Side-chain replacements in a minibinder for an Lrp/AsnC family regulator

The target is an Lrp/AsnC family transcriptional regulator from Bacillaceae.

Target sequence: MDQIDIDMIRLLQLDGRISISELSKKLALSRPSVSERLKRLQEKGIIEGFFALVPPAAVGKKLLVMIELSELRVSLEEFERMIANEPDVIECHRATGHVHYYIKAALNGTDELTRLIENFIPFGSTRTSILLGSPIDRRVILPS

Starting binder sequence: MSEEELEKKLFEKFAKAMKKIVKRLKKKGYKLENHVEIEFNSKYYVGTVKPAKDGDEVEVEFERKKQ

This is the structural model for those sequences.
């Protein structure tokens, strides 16, 4: 990955709707060269896709929680299958410590929290923290 | 409302949520002690809410942090 590729992924992470024309200007490349590079970055999986970011509060999900699941009582596959079908969970990370999974959920209130925790009880022990703010919510990712 | 008062009210919502969890799950026959916990650690207060051993009660620890 050369410096032009690094500059391109930076620009795209800041504005995923930036035009080929604007990329061409900022990178000092022809439009065909920009298009070819972008295509290669997508084919290599360096750019996985383009998505809208929706703040949870903007859609009524005013309660953001981190749930630590430990003492897993089922297989990893069974738990991950359940998580895949839990729409209130917005992130789930498997970890190597005493906590097996760190689970981030966006909820409209304590009734949804109650239901969500209830769904986890057959799978393990939970500890829930309320996320009071997100000083860094998303930051660009660049190579060293 | 002061930031401190907001923290207290937020914790009270945790306690209510845990009470609902305990009531619904004990009705289904689950044994809940040591399996569910809500932790609160903020600017003014530290606390936890978890199921009590008996009935549908909760154990609440809630303390103001040192100045």
């Amino acid at each position: 990955m050369d410096q032009i590729d690094i500059d391109m992924i930076r620009l795209l992470q800041l504005d995923g709707r930036i035009s080929i024309s604007e990329l061409s200007k900022k990178l000092a490349l022809s439009r065909p060269s920009v298009s070819e590079r972008l295509k290669r970055l997508q084919e290599k999986g360096i750019i996985e896709g383009f998505f809208a970011l929706v703040p949870p509060a903007a859609v009524g999900k005013k309660l953001l929680v981190m749930i630590e699941l430990s003492e897993l009582r089922v297989s990893l596959e069974e738990f991950e299958r359940m998580i895949a079908n839990e729409p209130d969970v917005i992130e789930c990370h498997r970890a190597t410590g005493h906590v097996h999974y760190y689970i981030k959920a966006a909820l409209n209130g304590t009734d949804e929290l109650t239901r969500l925790i209830e769904n986890f009880i057959p799978f393990g022990s939970t500890r829930t923290s309320i996320l009071l703010g997100s000083p860094i919510d998303r930051r660009v990712i660049l190579p060293s | 409302m002061s930031e401190e008062e907001l923290e207290k009210k937020l914790f009270e919502k945790f306690a209510k949520a845990m009470k609902k969890i305990v009531k619904r799950l004990k009705k289904k026959g689950y044994k809940l002690e040591n399996h569910v916990e809500i932790e609160f650690n903020s600017k003014y207060y530290v606390g936890t809410v978890k199921p009590a051993k008996d009935g549908d009660e909760v154990e609440v620890e809630f303390e103001r942090k040192k100045q």

All structures and binding changes here are computed predictions, not laboratory measurements.

1. The first candidate carries His35Arg in a binder loop, where histidine hydrogen-bonds to target Arg73 and Ser125 and pairs its backbone with Thr126. The predicted verdict is strongly stabilizing for binding. Arginine keeps the Ser125 and Thr126 bonds, rests against target Arg73 and Ile121, and hydrogen-bonds to the backbone of Ile121 and Gly124. These additions apparently outweigh the like charge of Arg73, and the candidate becomes the running best.

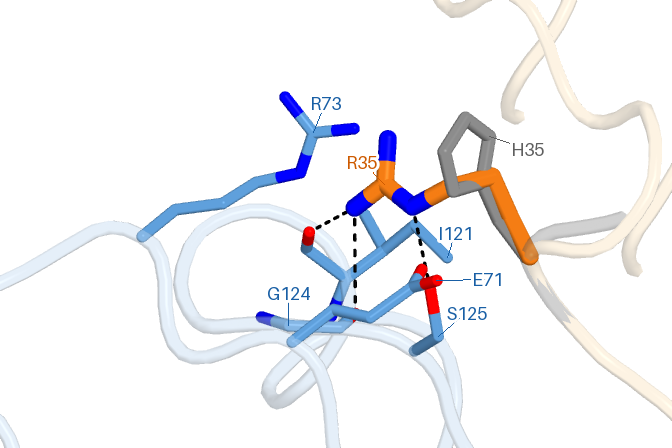
His35Arg, with the old side chain gray, the new one orange, and target residues including Arg73, Ile121 and Gly124 blue. Here and below, any dashes link polar atoms that lie close in one sampled model; a bond that most other predictions lack is treated as absent in the text.

2. Glu37Tyr and Ile38Val alter the binder's first strand. Glu37 pairs its backbone with target Thr126 and Thr128 and lies against Arg127, while Ile38 grazes Leu113, Ile117 and Thr128. The computed reading is probably a large loss in affinity. No reliable bound arrangement emerges, so contacts cannot assign blame to either replacement.

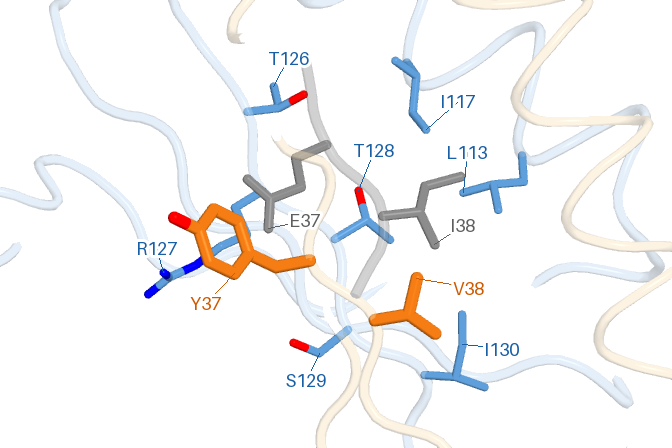
Glu37Tyr and Ile38Val, laid onto the earlier pose beside target Ile117, Thr126, Arg127 and Thr128.

3. Arg35Glu reverses the charge of the loop residue that reaches the target backbone at Ile121 and Gly124. For this binder, predicted association is strongly disfavored relative to the running best. Glutamate gains a salt bridge to target Arg73 but approaches Glu71 and cannot donate hydrogen bonds to backbone carbonyls. Those bonds seem to matter more than complementing Arg73.

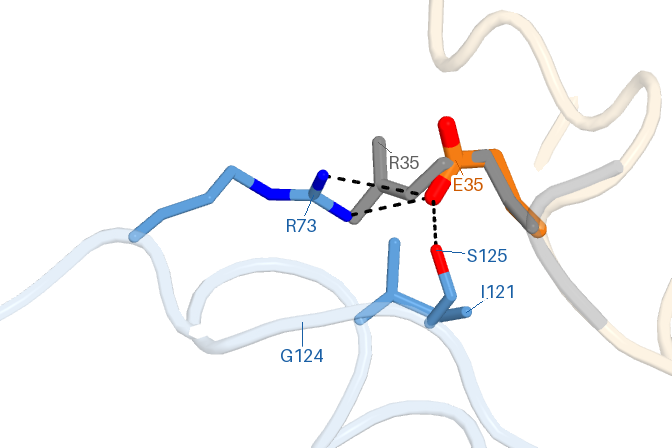
Arg35Glu beside target Arg73, Ile121, Gly124 and Ser125.

4. Lys20Asp, Arg35Tyr and Glu39Thr replace that same arginine and two salt-bridging residues: helical Lys20, paired with target Asp111, and strand residue Glu39, paired with Arg127. Modeling suggests that the binder loses much affinity. Both bridges vanish and Tyr35 keeps only its backbone pairing, losses that Thr39's new bonds to target Thr128 and Ser129 apparently cannot offset.

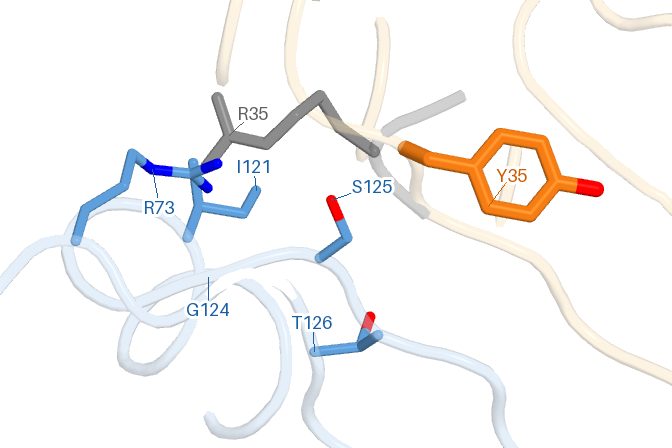
Arg35Tyr beside target Arg73, Ile121 and Thr126.

5. Leu25Ala shortens a side chain of the binder's first helix that rests on target Glu118 and Ile121. Built into the running best, it is predicted to loosen binding greatly. The complex can no longer be placed with confidence, suggesting that leucine's nonpolar bulk helps seat helix against helix.

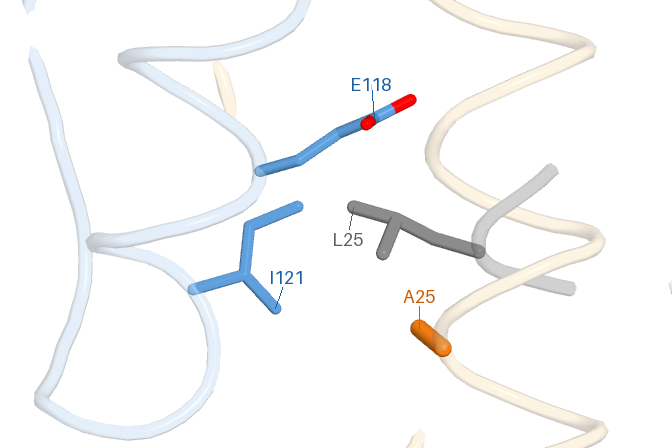
Leu25Ala opposite target Glu118 and Ile121.

6. Leu25Val changes the same leucine, while Asn34Ile changes a loop residue that brushes target Glu71 and Ser125. Modeled target engagement is sharply reduced, with no dependable pose. Valine is shorter than leucine and less suited to a helix, which may contribute, but its effect is not isolated.

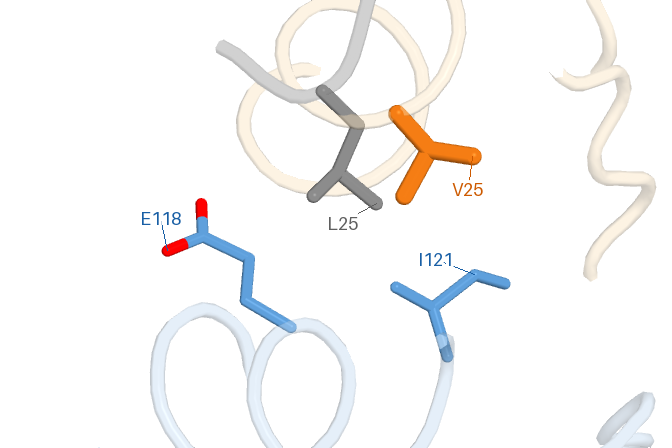
Leu25Val, laid onto the earlier pose beside target Glu118 and Ile121.

7. Arg35Trp puts a large ring where the binder's arginine contacts target Arg73, Ile121, Gly124 and Ser125. The predicted verdict is strongly destabilizing, and the binder's placement becomes uncertain. Rigid tryptophan probably cannot reproduce the reach and multiple hydrogen-bond donors of arginine.

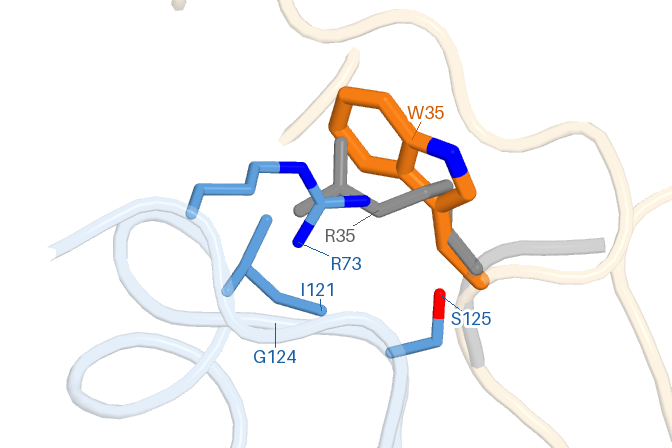
Arg35Trp near target Arg73, Ile121, Gly124 and Ser125.

8. Phe14Leu and Lys19Arg lie in the binder's first helix. Phe14 touches target Leu63, Thr110, Leu113 and Ile130, whereas Lys19 has no lasting partner. The computed reading is probably a large gain in affinity, and both replacements enter the running best. Leu14 touches only Ile130, and Arg19 still makes no steady contact. The contacts do not explain the gain, although a smaller side chain at position 14 may fit more easily.

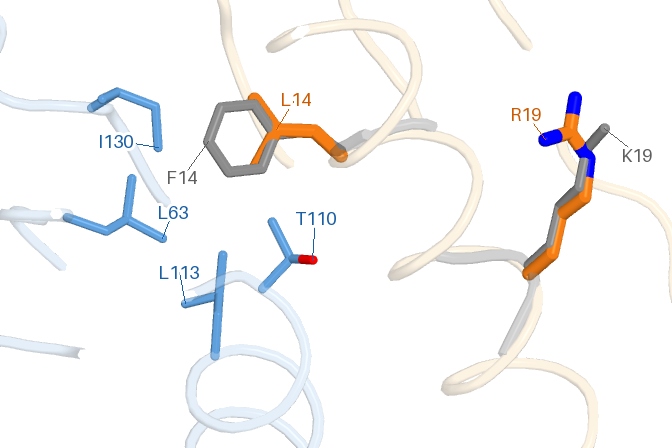
Phe14Leu and Lys19Arg, with target Leu63, Thr110, Leu113 and Ile130.

9. Lys20Asn, Leu25Tyr and Glu37Ser change the binder residues that respectively bridge to target Asp111, lean on Glu118 and Ile121, and pair with Thr126 and Thr128. Predicted association is strongly disfavored relative to the running best. Without a trustworthy pose, a lost charge pair or crowding by tyrosine remains conjecture.

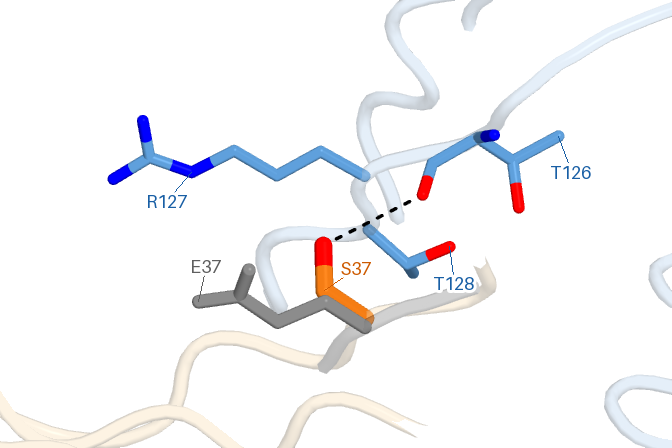
Glu37Ser alongside target Thr126, Arg127 and Thr128.

10. Ala17Ser and Ile21Leu in the binder helix accompany Val36Thr in its strand. Ala17 grazes target Thr110 and Thr114, Ile21 rests on Thr114 and Ile117, and Val36 skims Ile117, Ile121 and Thr126. Modeling suggests that the binder gains affinity, and all three join the running best. Ser17 hydrogen-bonds to target Thr110 and Asp111, Leu21 extends its packing to Glu118, and Thr36 meets Ile121 and bonds to Thr126. Small hydroxyl groups plausibly turn loose contacts into specific ones, though the credit cannot be divided.

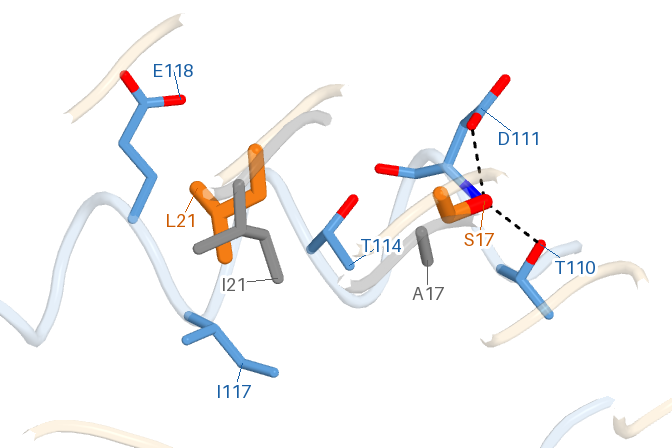
Ile21Leu and Ala17Ser facing target Thr110, Asp111, Thr114, Ile117 and Glu118.

11. Leu14Ala trims the helix residue touching target Thr110 and Ile130, and Arg24Gln neutralizes one that forms a salt bridge with Glu118. Built into the running best, the pair is expected to loosen binding greatly. Ala14 scarcely reaches Ile130, and Gln24 only brushes Thr114 and Glu118. Lost packing and charge pairing probably outweigh any relief from repulsion by target Arg115.

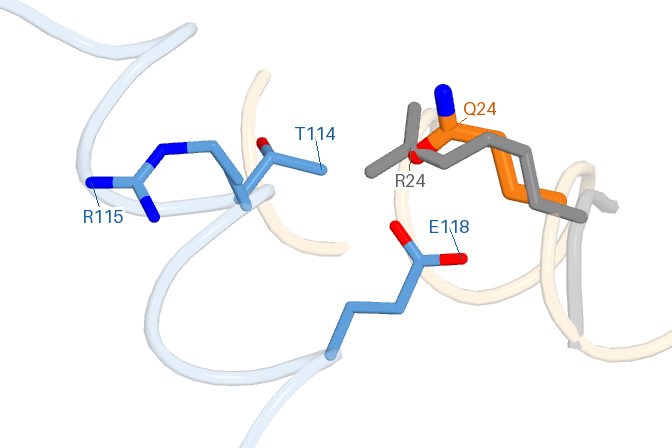
Arg24Gln near target Thr114, Arg115 and Glu118.

12. Leu21Tyr enlarges the binder residue seated on target Thr114, Ile117 and Glu118. Modeled engagement is sharply reduced relative to the running best. Tyrosine keeps those partners, but binder Ser17 loses its packing against target Thr114, as does binder Leu25 against Ile121. The ring may prop the helices apart.

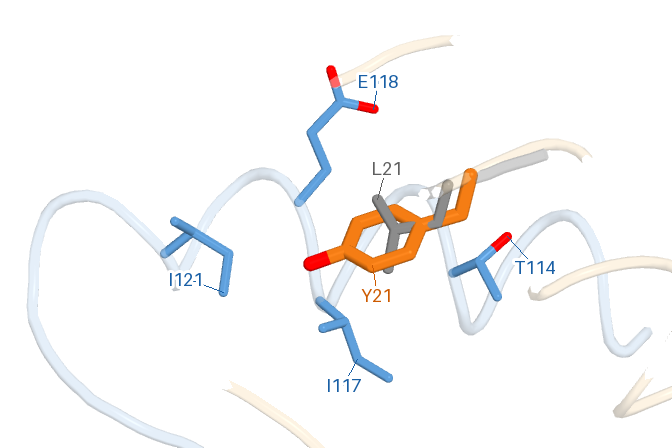
Leu21Tyr against target Thr114, Ile117, Glu118 and Ile121.

13. Leu14Phe, Thr36Gly and Glu37Met come together. Leu14 touches target Thr110 and Ile130, Thr36 engages Ile121 and Thr126, and Glu37 runs along the target strand. The predicted verdict is strongly destabilizing. Phe14 adds target Leu63 and Leu113, and Met37 preserves the strand pairing, but Gly36 keeps only glancing contacts. Glycine's flexibility and missing hydroxyl are plausible contributors.

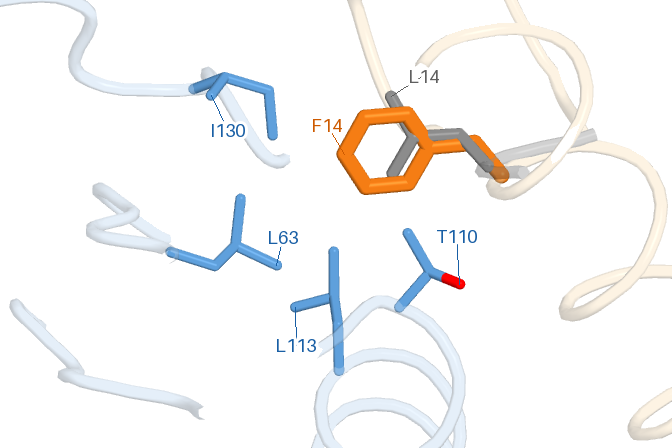
Leu14Phe among target Leu63, Thr110, Leu113 and Ile130.

14. Phe40Thr replaces a binder strand residue that only just reaches target Ile130. The computed reading is probably a loss in affinity. Thr40 has no steady partner, although binder Leu10 and Glu39 gain contacts with target Leu63 and Ser129, respectively. The interface offers little explanation; the ring may support the binder's own fold.

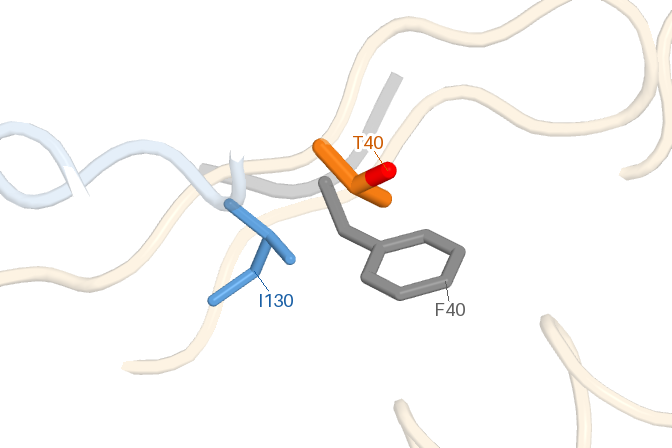
Phe40Thr near target Ile130.

15. Leu21Arg, Arg35Leu and Glu37Ala alter the binder's helix contact with target Thr114, Ile117 and Glu118, its loop bonds to Ile121 and Gly124, and a residue paired with Thr126 and Thr128. Predicted association is strongly disfavored, and the binder shifts. Arg21 bridges to Glu118 but leaves Ile117, Leu35 merely touches Ile121, and Ala37 loses the Thr128 pairing. A new salt bridge seems poor compensation for these disruptions.

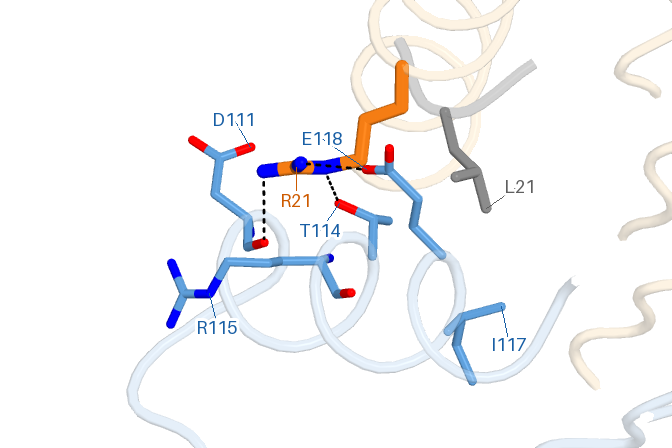
Leu21Arg facing target Asp111, Thr114, Arg115, Ile117 and Glu118.

16. Met18Arg, Leu25Val and Lys28Pro all fall in the binder's first helix. Met18 grazes target Thr114, Leu25 rests on Glu118 and Ile121, and Lys28 bridges to Glu118. Modeled engagement is sharply reduced, and no convincing complex forms. Proline may distort the helix while valine weakens its packing, but the causes cannot be separated.

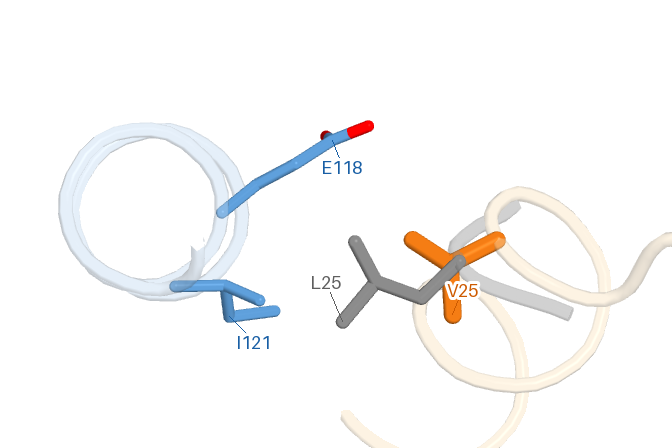
Leu25Val opposite target Glu118 and Ile121.

17. Leu10Glu charges a helix position that skims target Leu63, Thr110 and Ile130, while Tyr30Phe removes the hydroxyl from a loop residue lying on Ile121. Built into the running best, they are predicted to loosen binding. Phe30 keeps Ile121 and adds target Pro122, whereas Glu10 finds no lasting partner. A carboxylate probably suits that largely nonpolar patch poorly.

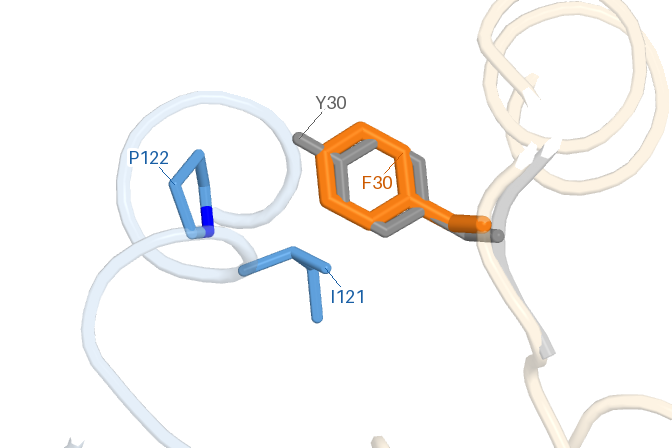
Tyr30Phe beside target Ile121 and Pro122.

18. Lys16Glu reverses a charge on the binder helix at a position without steady target contact. Modeled engagement is comparable to the running best, which stays unchanged. Glutamate likewise finds no partner, which probably explains the tolerance.

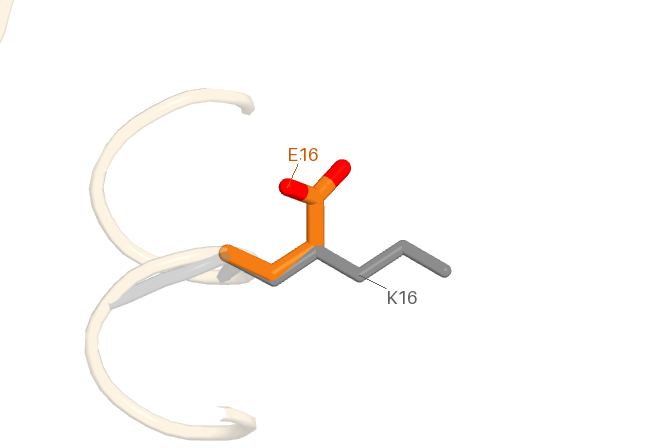
Lys16Glu, with no target residue close enough to be drawn.

19. Leu14Phe and Leu25Met replace the helix leucines that touch target Thr110 and Ile130, and Glu118 and Ile121, respectively. The predicted verdict is destabilizing. Phe14 again adds target Leu63 and Leu113, and Met25 keeps leucine's partners. The contacts do not account for the loss; ring bulk or methionine's flexibility may carry a cost.

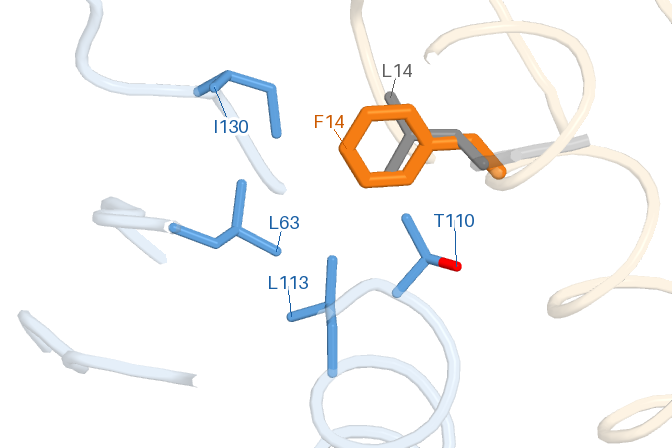
Leu14Phe beside target Leu63, Thr110, Leu113 and Ile130.

The best design overall is candidate 10, which carries Phe14Leu, Ala17Ser, Lys19Arg, Ile21Leu, His35Arg and Val36Thr. It is predicted to bind far better than the starting binder, and its interface is modeled with confidence.

Final binder sequence: MSEEELEKKLFEKLAKSMRKLVKRLKKKGYKLENRTEIEFNSKYYVGTVKPAKDGDEVEVEFERKKQ

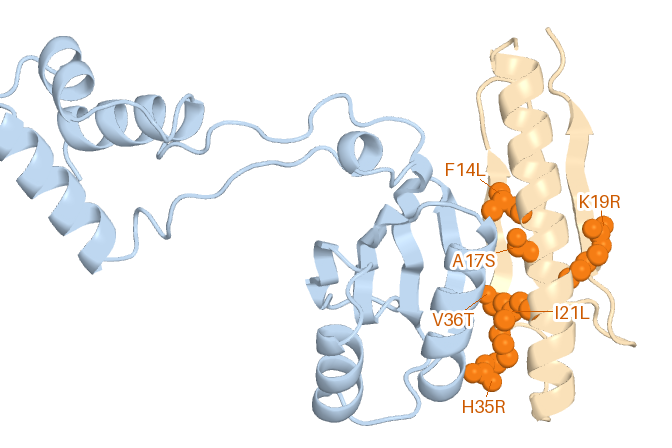
The whole final complex, with the target pale blue, the binder pale orange, and side chains that differ from the start as orange spheres.

The predictions favor a binder that lays a helix along the target's Thr110 to Ile121 surface and pairs its backbone, at positions 35, 37 and 39, with target Thr126 and Thr128. The clearest preference is for arginine at binder position 35, whose long side chain hydrogen-bonds to the target backbone at Ile121 and Gly124. Histidine, glutamate and tryptophan each fare far worse there.

On the binder helix, the predictions favor medium-sized aliphatic side chains: leucine at 21 and 25, covering target Thr114, Ile117, Glu118 and Ile121, and probably at 14, against Ile130. Small hydroxyl-bearing residues at binder positions 17 and 36 also appear useful, as do salt bridges from Lys20 to target Asp111, Arg24 and Lys28 to target Glu118, and Glu39 to target Arg127, although that evidence comes from combined replacements.

The predictions disfavor shrinking binder Leu25, putting tyrosine at 21, or exchanging Phe40 for threonine. Glycine in the strand, proline in the helix and a charge at position 10 are suspect, though never tested alone, while position 16 tolerates charge reversal. Throughout, an added contact seems to help only when the surrounding helix packing and backbone hydrogen bonds survive.